# Tuning an antibody against a bacterial cupin

Our target is an (S)-ureidoglycine aminohydrolase cupin domain-containing protein from Pseudomonadota: MSIANIMVYGQKLPAVEESRPDATKIIAGDPLQRTWNYYESSDGKLYSGIWEAEPGTWRINYDEAEYCIILEGQSRLTDEHGAVLELRPGSAIFIPPGFKGTWEVVTRTRKHYVIYL

Our starting binder is an antibody Fv: VH: QVQLQQSGAELMKPGASVKISCKATGYDITTDRTEWVKQRPGHGLEWIGEIFADDGFTNYNEKFKGKATFTADTSSNTAYMQLSSLTSEDSAVYYCARFAPEDKRAIDYWGQGTSVTVSS VL: DIKMTQSPSSMYASLGERVTITCKASQDISSFVSWFQQKPGKSPKTLIYRASNLFDGVPSRFSGSGSGQDYSLTISSLEYEDMGIYYCLQFFYLPKTFGSGTKLEIK

The site centres on target residues 24 to 30, a short helix running into a loop, with target R59 and T102 on nearby strands. Numbering is sequential along each chain. All structures and binding outcomes here are computed, with no experimental affinities behind them. We compare each variant with the baseline, the best design so far.

## 1. Heavy-chain F52W, P101V and E102K

This variant shows poorer predicted binding. In the baseline, heavy-chain F52 rests against target I27 and R59, heavy-chain P101 meets target T24, and heavy-chain E102 grazes the helix. With two larger side chains and a reversed charge, the variant finds no reliable docking position, so we cannot single out a cause.

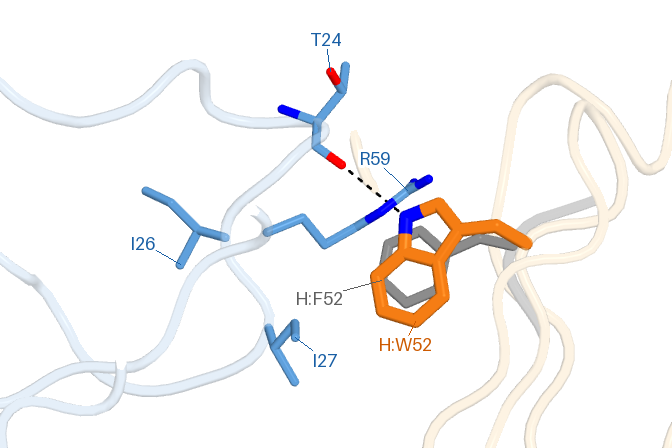
Heavy-chain F52W near target T24, I26, I27 and R59, with the old side chain gray, the new one orange and target residues blue. In every panel, a dashed line is a polar contact in that particular model; only those that persist from model to model count as bonds in the text.

## 2. Heavy-chain D54N and R105W, light-chain F32P and F91Q

These mutations make predicted binding far weaker. Heavy-chain D54 gives up the charge that pairs with target R59, and light-chain F32 loses the ring lying against target D30. Either could matter, but the new complex is too uncertain to tell.

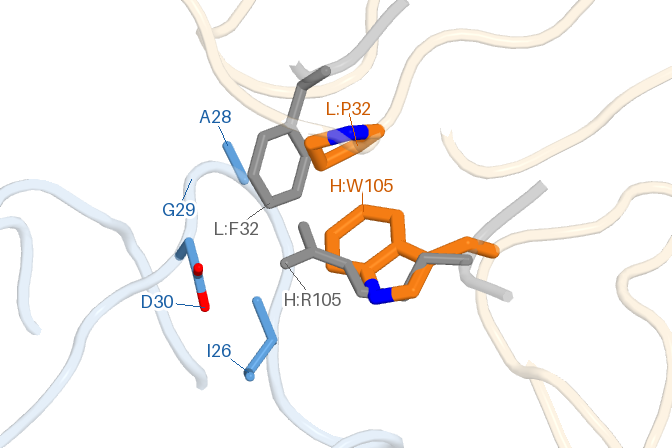
Heavy-chain R105W and light-chain F32P beside target I26, A28, G29 and D30.

## 3. Heavy-chain F52D, light-chain F92N and L94W

Consider these three together: relative to the baseline, predicted affinity is lowered. Both phenylalanines, which cover target I27, R59 and G29, turn small and polar, while the leucine beside target I27 and A28 grows bulky. No dependable pose emerges, perhaps because the nonpolar fit is spoiled.

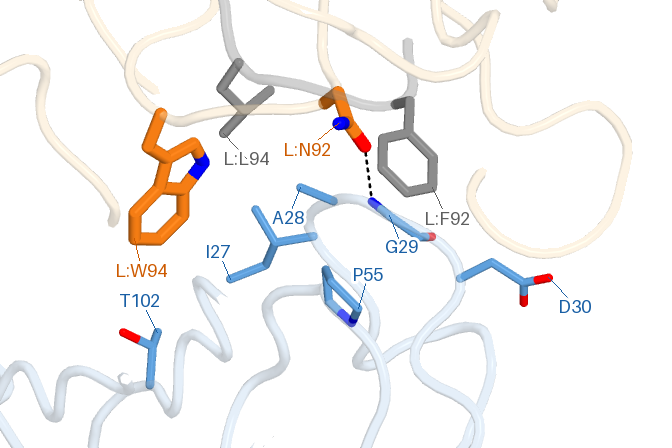
Light-chain F92N and L94W around target I27, A28, G29 and D30.

## 4. Heavy-chain T31D, F52W and P101F, light-chain F91N

Our note on this variant reads: probably a better binder, by prediction. Heavy-chain W52 keeps the packing on target I27 and R59 and adds a hydrogen bond to the target T24 backbone, something tryptophan's ring NH can offer and phenylalanine cannot. Heavy-chain F101 lies against that same threonine.

The other two new residues make no lasting contact, and heavy-chain D54 loses its salt bridge. Since F52W also appears in variant 1, its companions seem to matter. All four mutations enter the baseline.

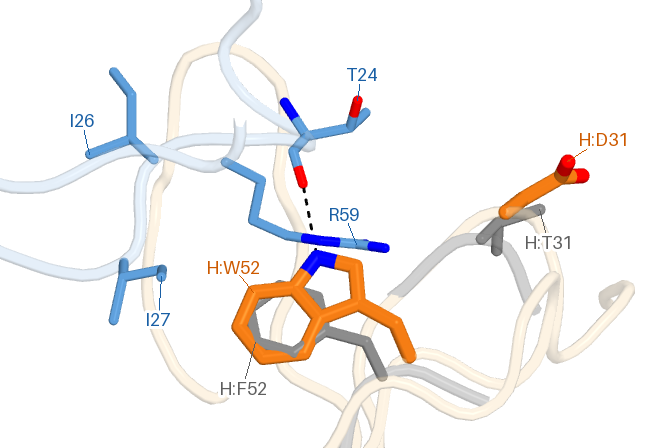
Heavy-chain F52W and T31D with target T24, I26, I27 and R59.

## 5. Heavy-chain D55W, light-chain L94V

With this pair, the modelled association seems to deteriorate sharply. Heavy-chain D55 supplies the remaining salt bridge to target R59, which tryptophan cannot form, and valine shortens the light chain's reach toward target I27 and A28. Both are plausible causes, though the variant cannot be placed reliably.

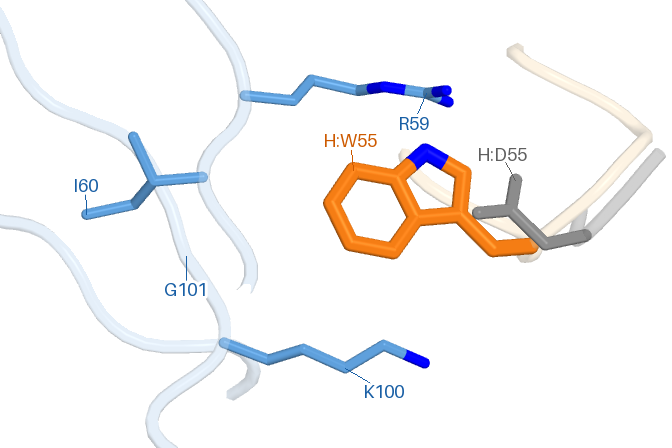
Heavy-chain D55W near target R59, I60, K100 and G101.

## 6. Heavy-chain D32Y and N59Q

This variant shows better predicted binding. Glutamine is one methylene longer than asparagine, and heavy-chain position 59 goes from brushing target I27 to packing against it. That may help, although heavy-chain Y32 could also contribute without touching the target. We keep both, despite losing a salt bridge that heavy-chain R105 has meanwhile formed with target D30.

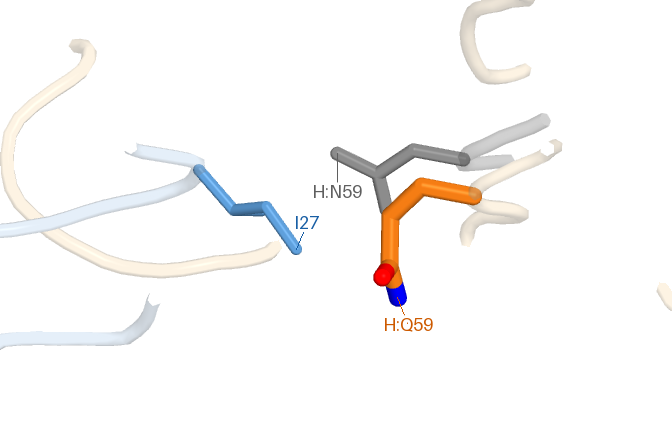
Heavy-chain N59Q next to target I27.

## 7. Heavy-chain R105N, light-chain F92Y and L94G

These mutations make predicted binding much weaker, with no trustworthy pose. All three alter contacts with the target loop. Heavy-chain R105 hydrogen-bonds to the target G29 backbone, which asparagine may be too short to reach. Light-chain F92 gains a hydroxyl, and glycine removes the light-chain side chain touching target I27 and A28.

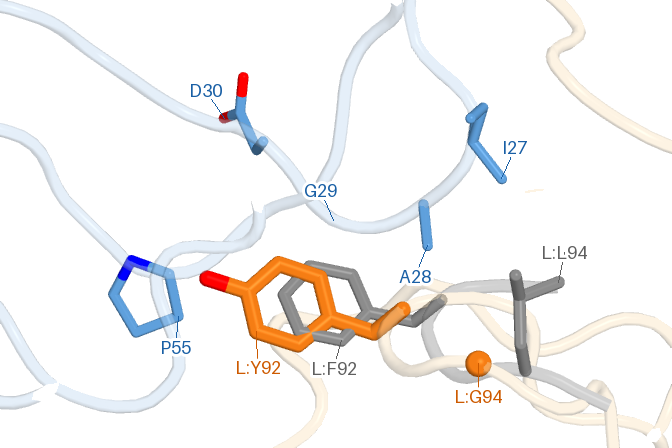
Light-chain F92Y and L94G along target I27 to D30 and P55.

## 8. Heavy-chain A53P and K104S, light-chain Y93R

Now consider this trio: computed affinity is raised. Light-chain Y93 has no stable contact, whereas the long, positive arginine forms a salt bridge with target E104 and a hydrogen bond to the target V106 backbone.

Neither heavy-chain mutation engages the target directly, but elsewhere heavy-chain R33 bonds to the target I27 backbone, heavy-chain E102 meets target A23, and the bridge to target D30 returns. The arginine is an appealing explanation, though it is not tested alone. All three carry forward.

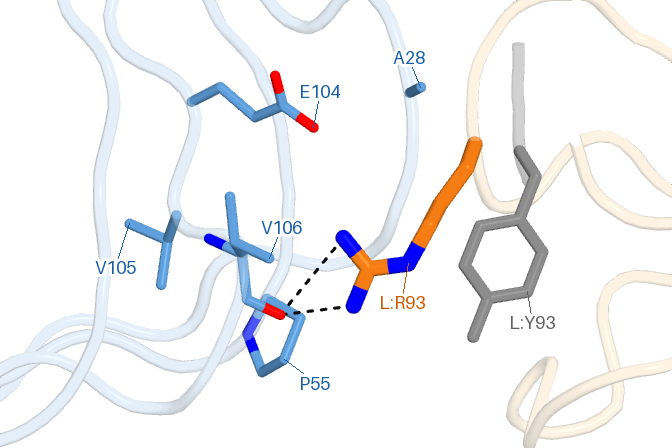
Light-chain Y93R with target A28, P55, E104, V105 and V106.

## 9. Heavy-chain D54E, Q59N and F101I, light-chain F32L

The prediction here is probably a worse binder. Heavy-chain N59 again only skims target I27, and light-chain L32 keeps target G29 but loses D30. Heavy-chain I101 still meets target T24, while heavy-chain E54 stays unengaged. The salt bridge to target D30 also goes, and these losses apparently outweigh a new backbone bond to target G29.

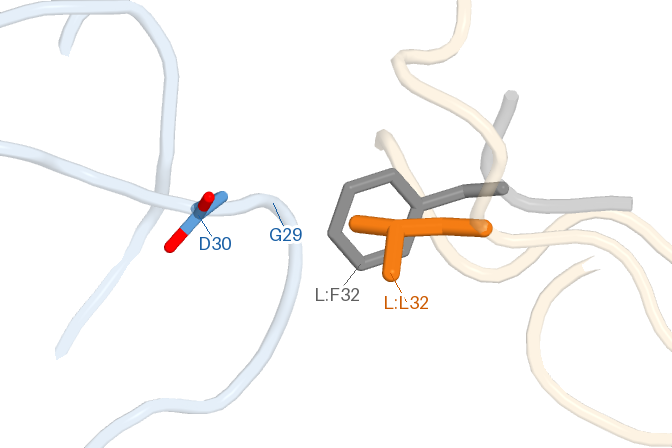
Light-chain F32L beside target G29 and D30.

## 10. Heavy-chain D55Q, light-chain F92L

With these two, the predicted association seems to worsen greatly. Neutral heavy-chain Q55 lets go of target R59. Light-chain L92 still touches target P55, but loses both the packing and the backbone hydrogen bond at target G29. That bond needs no particular side chain, so the phenylalanine ring may help hold the backbones together.

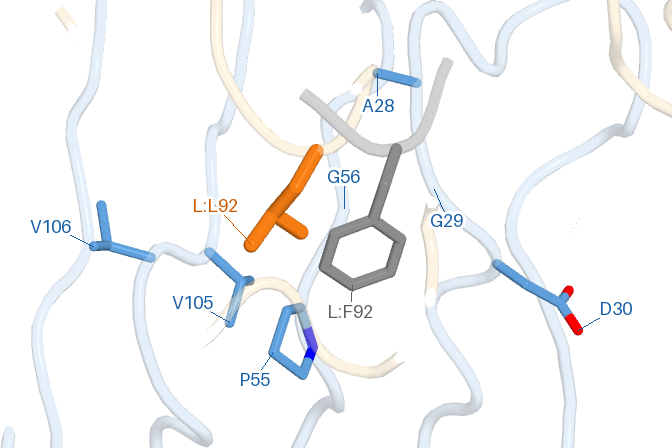
Light-chain F92L near target A28, G29, D30, P55 and V106.

## 11. Light-chain F32Y and R93T

This variant shows poorer computed binding. Short, neutral light-chain T93 loses the links to target E104 and V106 and merely grazes target A28. Light-chain Y32 retains target D30 but not G29, and several heavy-chain contacts disappear. This fits a useful role for the arginine, without isolating it.

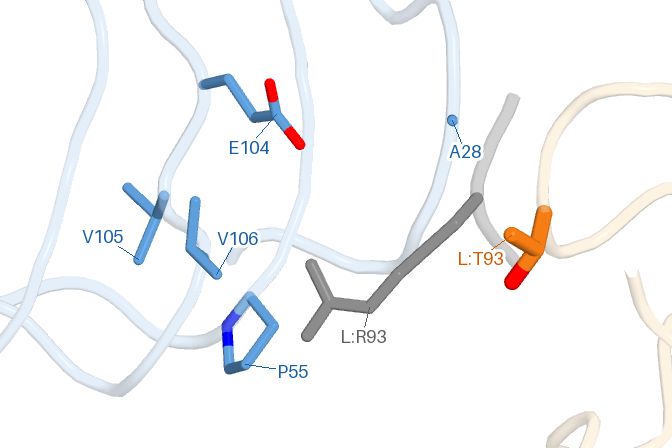
Light-chain R93T with target A28, P55, E104, V105 and V106.

## 12. Heavy-chain D55W and F57L, light-chain F32L and F92L

This set makes predicted binding far weaker. It removes the charge facing target R59 and three rings: heavy-chain F57 over target I27, R59 and T102, and both light-chain phenylalanines at target G29. Leucine may cover these surfaces less well, but we have no convincing pose to check.

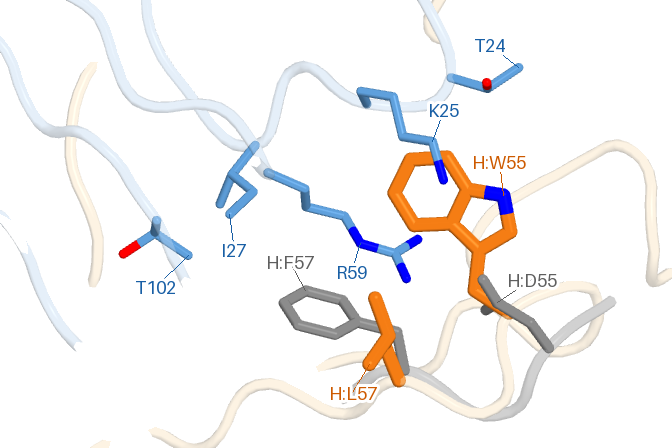
Heavy-chain D55W and F57L, laid onto the earlier design's pose, near target T24, K25, I27, R59 and T102.

## 13. Heavy-chain F101P, light-chain N91F

Consider restoring these two starting residues: predicted affinity falls steeply. Heavy-chain P101 still touches target T24, and light-chain F91 even gains a backbone bond to target G29. However, heavy-chain R33 loses its bond to target I27, and heavy-chain E102 leaves target A23. At least one of the replaced residues seems important, perhaps for shaping the binding loops.

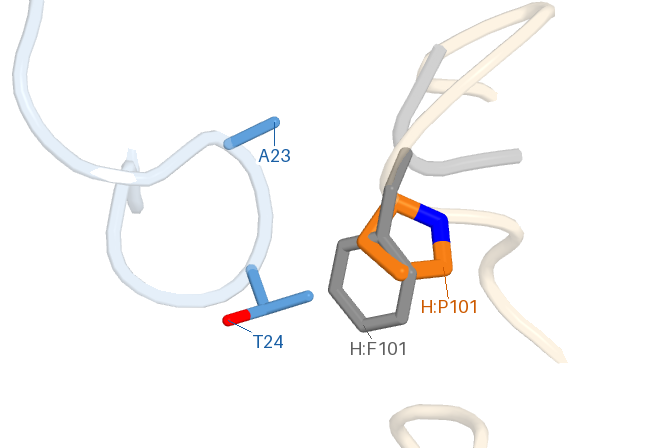
Heavy-chain F101P near target A23 and T24.

## 14. Heavy-chain D28T, light-chain K96M

We mark this one as probably a better binder, again by prediction. Each mutation removes a charge, and neither position holds a target contact before or after. Heavy-chain W52 gains packing on target K25 but loses its hydrogen bond, while the bridge to target D30 and a contact with target A28 vanish. The contacts do not explain the gain. We keep both mutations.

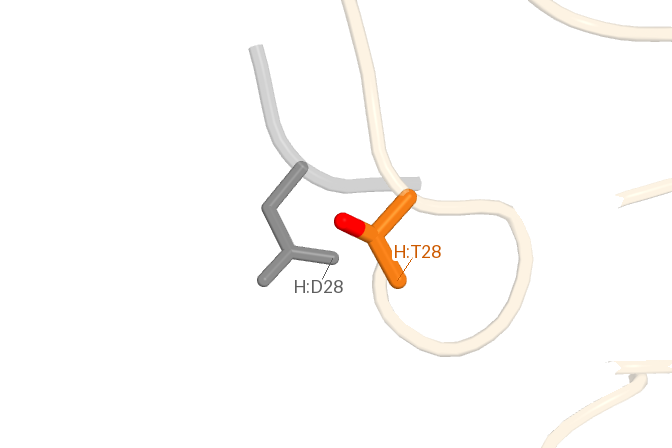
Heavy-chain D28T, with no target residue close enough to draw.

## What this target wants

Our best design combines the mutations of variants 4, 6, 8 and 14: VH: QVQLQQSGAELMKPGASVKISCKATGYTITDYRTEWVKQRPGHGLEWIGEIWPDDGFTQYNEKFKGKATFTADTSSNTAYMQLSSLTSEDSAVYYCARFAFEDSRAIDYWGQGTSVTVSS VL: DIKMTQSPSSMYASLGERVTITCKASQDISSFVSWFQQKPGKSPKTLIYRASNLFDGVPSRFSGSGSGQDYSLTISSLEYEDMGIYYCLQNFRLPMTFGSGTKLEIK

Its predicted binding is far better than at the start, with moderate confidence in the modelled interface.

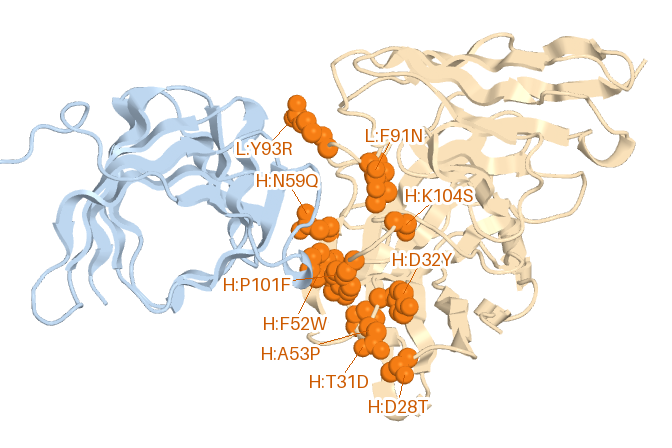
The final complex, target pale blue and binder pale orange, with side chains that differ from the start as orange spheres.

The predictions favor surrounding target I27 with aromatic heavy-chain W52 and F57, the long heavy-chain Q59 and aliphatic light-chain L94. They favor flat rings at light-chain 32 and 92 against target G29, and heavy-chain F101 on target T24, together with light-chain N91. Heavy-chain R33 and R105 supply hydrogen bonds to the loop's exposed backbone.

On the strands, the predictions favor opposite charges: heavy-chain D55 for target R59, and light-chain R93 for target E104, although that arginine also sits near the like-charged target R76.

They argue against neutralizing heavy-chain D55, shortening light-chain R93, or replacing light-chain F32, F92 or L94. Every variant changes several residues at once, so these preferences remain inferences from combinations.